The binder covers a mostly helical surface on an HTH GntR-type domain-containing protein from Bacillota. Exposed leucines lie between two loops, one rich in asparagine and one carrying a proline, with arginines and a glutamate nearby. The binder meets this surface with its first and third helices.

Target sequence: MEQKAALPVDKAYEYIKTRIMDGRFHPSQKLIENDLAQSIGASRNTIKKALLKLEQENLVILEPNKGAKIKAFELQEIKNYLEIREVLEGAILRRTAKTISTSDIKALEDLIEQMKEFAASNNLNGYSQCNQQFHEIIYRASENQEAVALVKQIKTQLQRLQLRTNLVPGRIEQSIQEHQQILAALKANDGSAAQKAVIAHITHLRETIDANYQQLI

Starting binder: MSEEQRKLRRQYFKYALQYAKTGKEELLEEIKKIIKKLLKANGREKYYDKWISNFLENVKILKKNQ

The predicted pose of the binder on its target:
Amino acid sequence: MEQKAALPVDKAYEYIKTRIMDGRFHPSQKLIENDLAQSIGASRNTIKKALLKLEQENLVILEPNKGAKIKAFELQEIKNYLEIREVLEGAILRRTAKTISTSDIKALEDLIEQMKEFAASNNLNGYSQCNQQFHEIIYRASENQEAVALVKQIKTQLQRLQLRTNLVPGRIEQSIQEHQQILAALKANDGSAAQKAVIAHITHLRETIDANYQQLI
Amino acid sequence: MSEEQRKLRRQYFKYALQYAKTGKEELLEEIKKIIKKLLKANGREKYYDKWISNFLENVKILKKNQ
């Protein structure tokens, strides 16, 4: 990290969040305040403040006088969050299709070609990074940044599960086709088609998770 | 996609998860056989070595994100 100086709470927060996001801290894993304090080199009060920030982001559940537990989502809860994403991302895409720049469309085209190459070589990390960049371009082009913020919060909470869906047979191939449909709608400046395409993309993700949940957890 | 390819893909998914849990080399050998067939059917034989190398990296992700 190239930060000059960070508050102790921010350092503890980033330490813990990084380990949640990369899976070193597993769903339902218990985090003990004293153990974190020793590992990070921070006071217990600093750890409590960092855990509170993580709870506000729905990444942990605080356990009074003990620490926290990593949030583990139940299947119905995941499906409900994806339903919310359908509505919000549909609204984002409908408006963005009318205003997205030709340079952004070109970048989206290049990302789809990279996704195909990573998929062909079974590079799931590269594929996932391209997928993230594809959606980030669309989000930055959006006039509705309030909806974008809510979508990003949900995606952060479910990131580990989404990554694992790429292992389900046929999902990557289906996802590339879905991204191509989104791109086609954006190139046509067709808000209704873009809305439908992104809703279908998320619906297919929800269906994949529903059908394979036990293997993915 | 053919029915045979769909069956092979389901077998791959099952064996890949079992390999990530157990590390049994006979599962890896079965996975290699399946992948050779699937890549050949799609004209992608040149990806075989890279595909398997990336599979082993993906297994690390499966273990961390259980």

Every structure and every shift in binding described here comes from computation, and none has been checked by experiment. Edited residues always belong to the binder, and the residues they touch belong to the target.

The first mutant changes phenylalanine 13 to methionine, in helix 1, where the ring rests against Leu167, Val168, Pro169 and Gln215. Under this edit, predicted affinity goes up, and the mutant becomes the current lead. Methionine trades Pro169 for Leu216, while binder Leu17 gains Arg164 and Leu167. A flexible nonpolar chain may let the helix settle better.

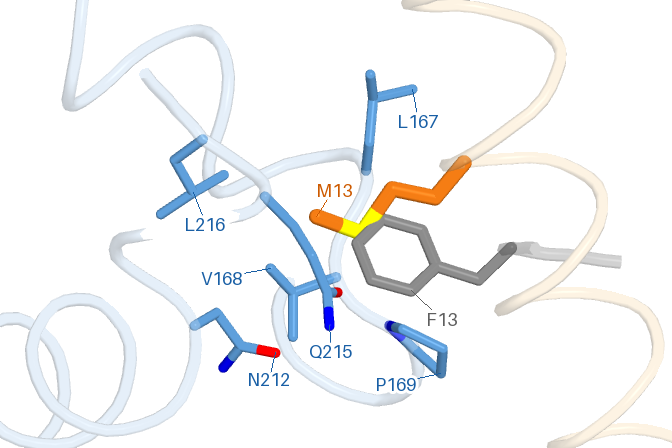
Phenylalanine 13 to methionine near Leu167, Val168 and Leu216, with the old side chain gray, the new one orange and target residues blue. Each close-up shows one of several predicted models, with close polar atoms joined by dashes; the discussion ignores those that don't recur across predictions.

Next comes tyrosine 12 to histidine, at a residue that now hydrogen-bonds to Asn122. This variant is expected to associate about as readily as the current lead, which stays. Histidine loses the bond and only grazes Leu167, suggesting that the bond is dispensable.

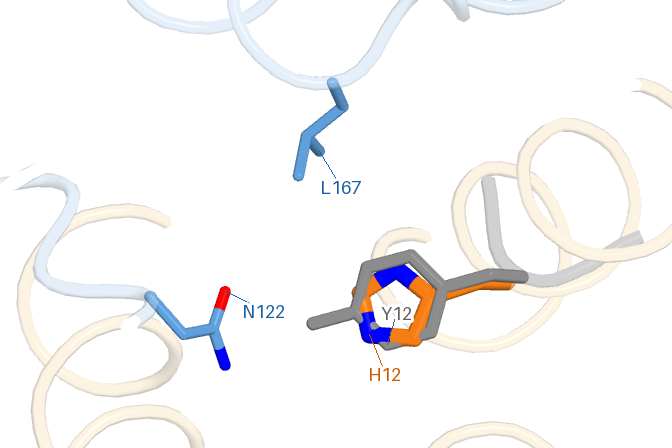
Tyrosine 12 to histidine, with target Asn122 and Leu167.

Another mutant pairs tyrosine 12 to arginine with asparagine 54 to aspartate. In helix 3, Asn54 bonds to the Ser121 backbone and touches Asn122 and Asn123. With these edits present, modelled binding appears greatly diminished. No reliable placement emerges. Aspartate cannot donate a hydrogen bond as asparagine does, but the arginine could also be responsible.

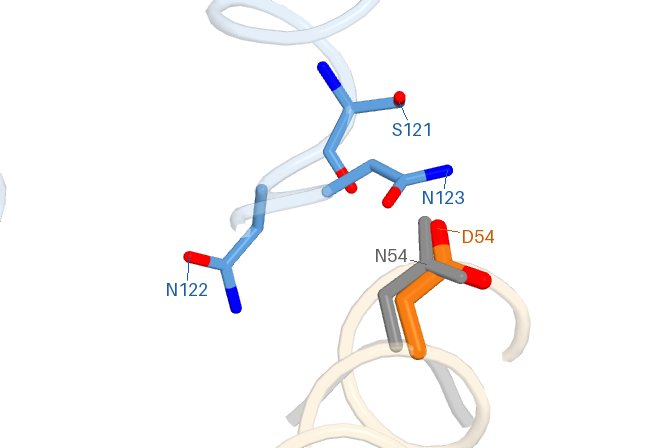
Asparagine 54 to aspartate, laid onto the earlier pose beside target Ser121, Asn122 and Asn123.

Isoleucine 61 to leucine comes with glutamine 66 to valine. Ile61 lies against Asn125 and Leu163, while the terminal Gln66 brushes His26, Pro27 and Arg164. Predicted affinity rises, making this the current lead. Leu61 adds Leu124 to its partners, and Val66 makes no lasting contact. Leucine's branching may fit the nonpolar patch better, though neither edit is tested alone.

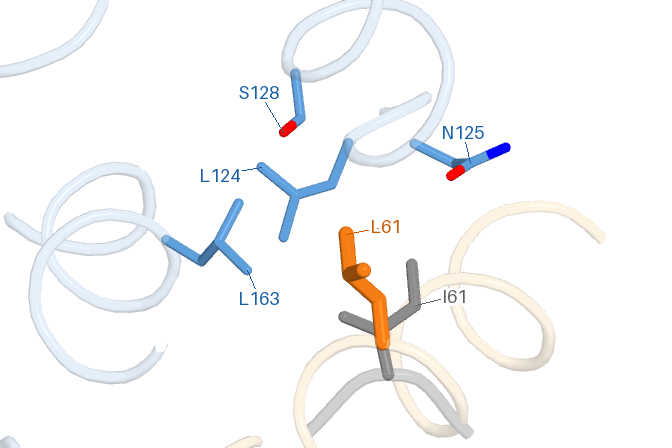
Isoleucine 61 to leucine among target Leu124, Asn125 and Leu163.

The following mutant combines leucine 17 to valine with phenylalanine 55 to methionine. Leu17 leans on Arg164 and Leu167, and Phe55 skims Asn122. The variant is predicted to associate less readily than the current lead and is dropped. Met55 still skims Asn122, but Val17 loses Leu167, plausibly because it is too short.

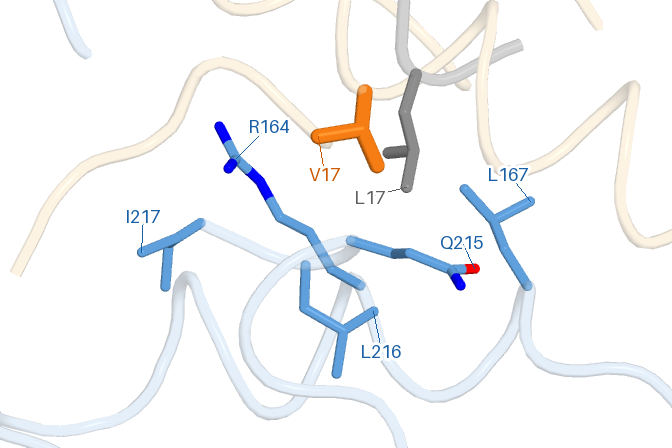
Leucine 17 to valine near target Arg164 and Leu167.

Asparagine 58 to leucine alters a helix 3 residue that touches Leu124 and bonds to the backbone of Asn122 and Leu124. In its presence, computed binding appears sharply diminished. Leucine keeps the Leu124 contact but cannot form the bonds, and binder Trp51 loses its own bonds to Ala120 and Asn122. The target's backbone here probably needs a polar partner.

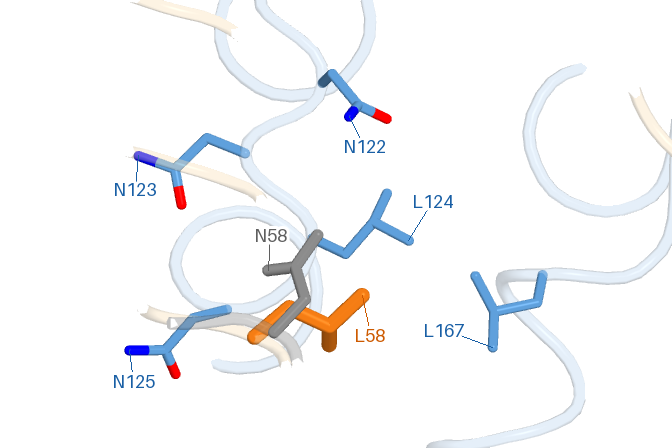
Asparagine 58 to leucine beside target Asn122, Leu124 and Asn125.

Asparagine 65 to phenylalanine is joined by valine 66 to glutamine, restoring the original terminus. Asn65 touches Gly23 and Pro27 and bonds to the Phe25 backbone, while Val66 has no regular partner. Under these edits, predicted affinity climbs, and both enter the current lead. Phe65 lies against Gln159, Arg160 and Leu163, and both new residues bond to Arg160 through their backbones. The ring may help by extending the nonpolar cover over Leu163.

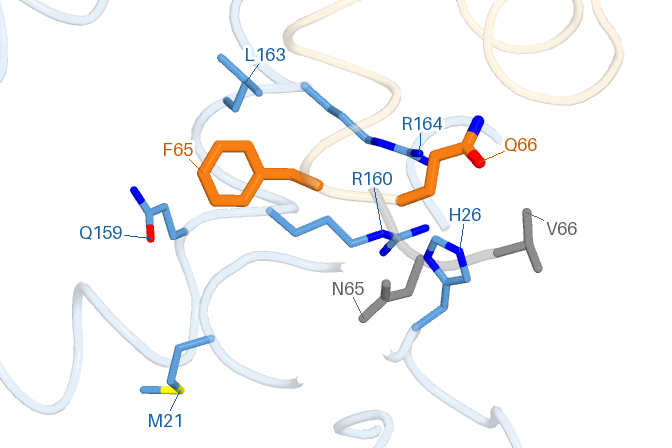
Asparagine 65 to phenylalanine and valine 66 to glutamine near target Gln159, Arg160 and Leu163, with the old binder laid onto the new pose.

Tyrosine 12 to threonine is tried with arginine 44 to tryptophan. Tyr12 bonds to Asn122, and Arg44, in helix 3, to the Ala120 backbone. This variant is expected to associate far less readily than the current lead. Neither replacement holds a contact, and binder Trp51 loses its bonds to Ala120 and Asn122. Histidine was tolerated at 12, so suspicion falls on the loss of Arg44 or on threonine's small size.

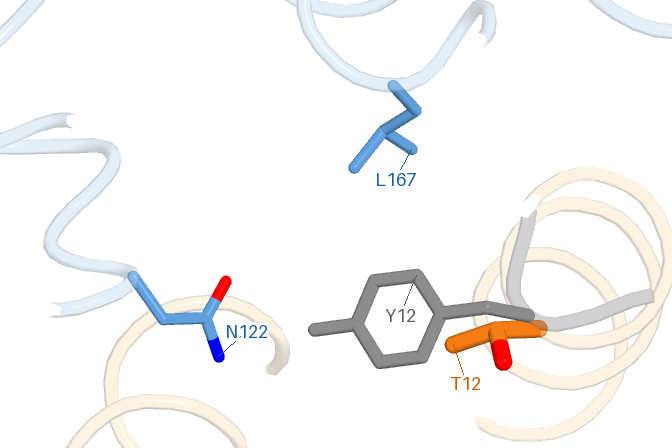
Tyrosine 12 to threonine, with target Asn122 and Leu167.

Leucine 17 to aspartate and leucine 61 to alanine affect both contact helices. Leu17 covers Arg164 and Leu167, and Leu61 covers Leu124, Asn125 and Leu163. With this pair, modelled binding appears much weaker. The complex has no dependable arrangement. A charge beside Leu167 and a gap beside Leu163 could each be costly.

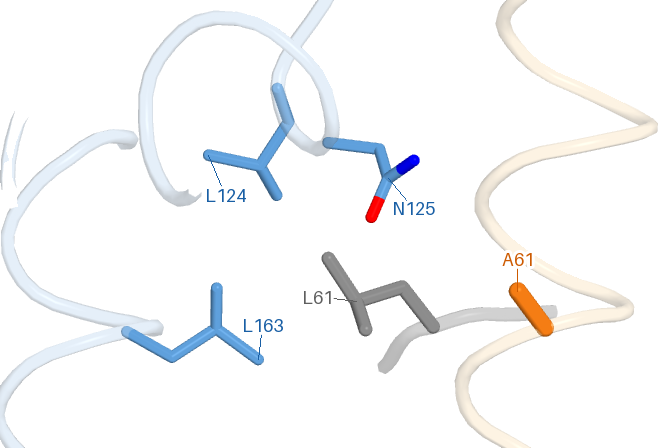
Leucine 61 to alanine, laid onto the earlier pose by target Leu124, Asn125 and Leu163.

Arginine 10 to glutamate accompanies leucine 17 to glycine. Arg10 touches Pro169 and bonds to Asn212 and Gln215, while Leu17 meets Arg164 and Leu167. Predicted affinity falls steeply. The binder shifts, neither new residue keeps a partner, and binder Met13 leaves Val168 and Gln215. Glycine offers no side chain and tends to destabilize helices, though the charge reversal may contribute.

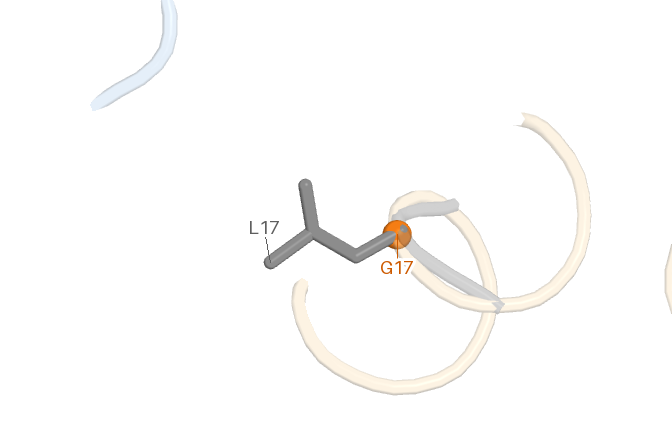
Leucine 17 to glycine, with the old binder laid onto the new pose and no target residue close enough to draw.

One mutant carries arginine 9 to histidine, leucine 17 to glutamate, tryptophan 51 to serine and leucine 62 to valine. Arg9 touches Pro169 and forms a salt bridge with Glu173, and Trp51 spans Ala120 to Asn122. Both leucines touch Leu167, with Leu62 also reaching Leu124 and Leu163. The variant is predicted to associate far less readily than the current lead. Its placement is uncertain, and with so many contacts at stake no single edit can be blamed.

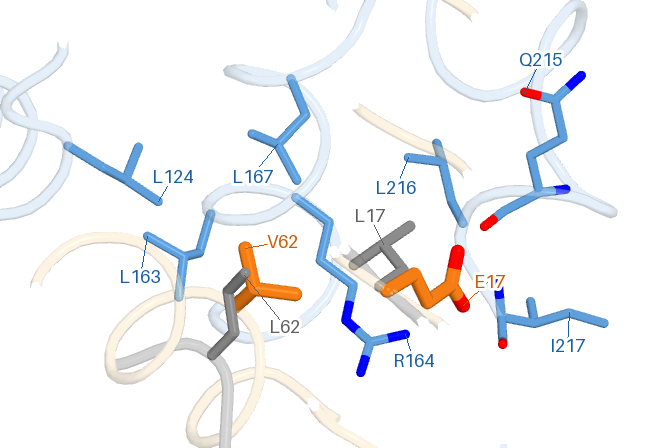
Leucine 62 to valine and leucine 17 to glutamate, laid onto the earlier pose near target Leu124, Leu163, Arg164 and Leu167.

Leucine 62 to alanine is paired with lysine 63 to isoleucine. Leu62 sits among three target leucines, whereas Lys63 has no consistent contact. In their presence, computed binding appears severely diminished. No trustworthy pose results. Lost nonpolar bulk at 62 is the likelier cause, although an exposed isoleucine may also hurt.

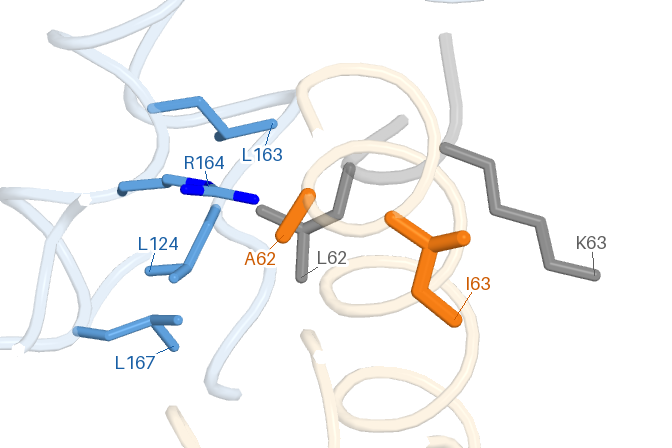
Leucine 62 to alanine and lysine 63 to isoleucine, with target Leu124, Leu163 and Leu167.

Arginine 10 to serine edits, on its own, the residue that meets Pro169, Asn212 and Gln215. Predicted affinity holds about steady, and the current lead stays. Serine only brushes Pro169, so arginine's hydrogen bonds seem to add little. That points to glycine 17 or glutamate's negative charge as the earlier problem.

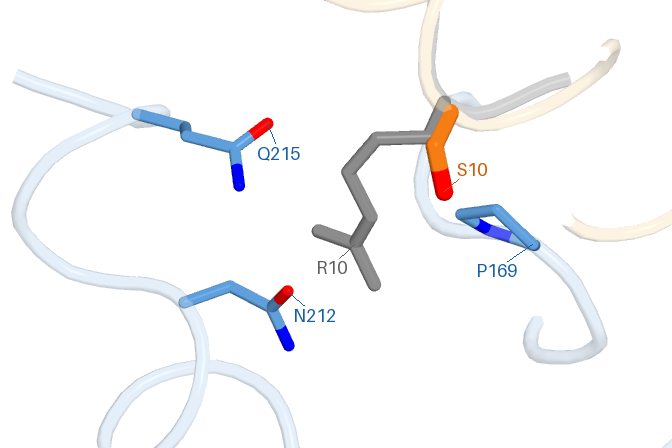
Arginine 10 to serine near target Pro169, Asn212 and Gln215.

The next mutant combines arginine 6 to tyrosine, alanine 16 to threonine and alanine 20 to valine in helix 1 with tyrosine 47 to glutamate in helix 3. Arg6 grazes Pro169, and the others have no stable contact. This variant is expected to associate more readily and becomes the current lead. Tyr6 rests on Pro169, and Thr16 reaches Leu167 as binder Leu62 leaves it. Val20 stays clear, and Glu47 skims Ala120. Aromatic rings often stack well on proline, but the gain belongs to the set.

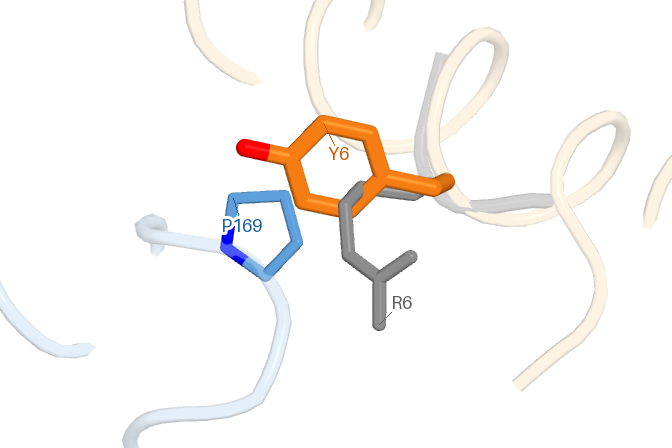
Arginine 6 to tyrosine beside target Pro169.

Lysine 63 to glutamine is combined with phenylalanine 65 to histidine. Lys63 has no steady partner, and Phe65 touches Gln159, Arg160 and Leu163. With these edits, modelled binding appears essentially unaffected, so the current lead stays. Gln63 brushes Asp22, and His65 keeps Gln159 and Leu163, suggesting that a more polar ring can serve here.

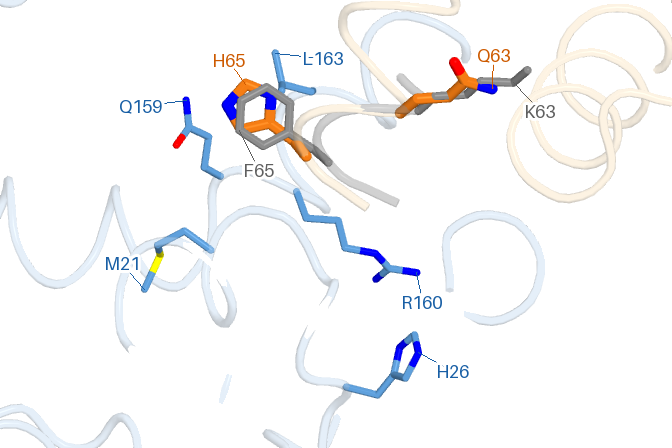
Phenylalanine 65 to histidine and lysine 63 to glutamine, with target Gln159, Arg160 and Leu163.

The best design overall carries Tyr6, Met13, Thr16, Val20, Glu47, Leu61 and Phe65. Its interface is confidently modelled, and it is predicted to bind far better than the starting binder.

Final binder: MSEEQYKLRRQYMKYTLQYVKTGKEELLEEIKKIIKKLLKANGREKEYDKWISNFLENVKLLKKFQ

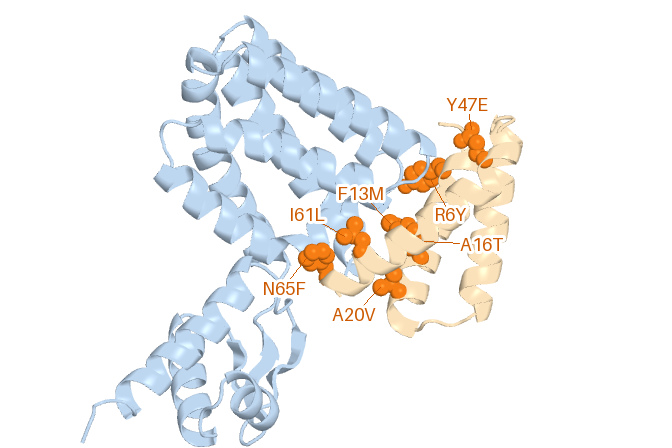
The whole final complex, with the target pale blue, the binder pale orange and side chains that differ from the start as orange spheres.

The predictions favor nonpolar cover over the target's Leu124, Leu163 and Leu167, supplied by binder Met13, Leu17, Leu61 and Leu62, with a ring at 65. Along the target's backbone from Ala120 to Asn125 they favor hydrogen-bonding side chains, most clearly binder Asn58 and probably Asn54 and Arg44, with Trp51 alongside. Near the target's Pro169 and Glu173, the best design uses Tyr6 and Arg9, though neither is tested alone. Binder position 10 tolerates serine, and 12 tolerates histidine. The predictions argue against leucine at 58 and, on the weaker evidence of combined edits, against shrinking the leucines at 17, 61 and 62 or placing an acid at 17 or 54.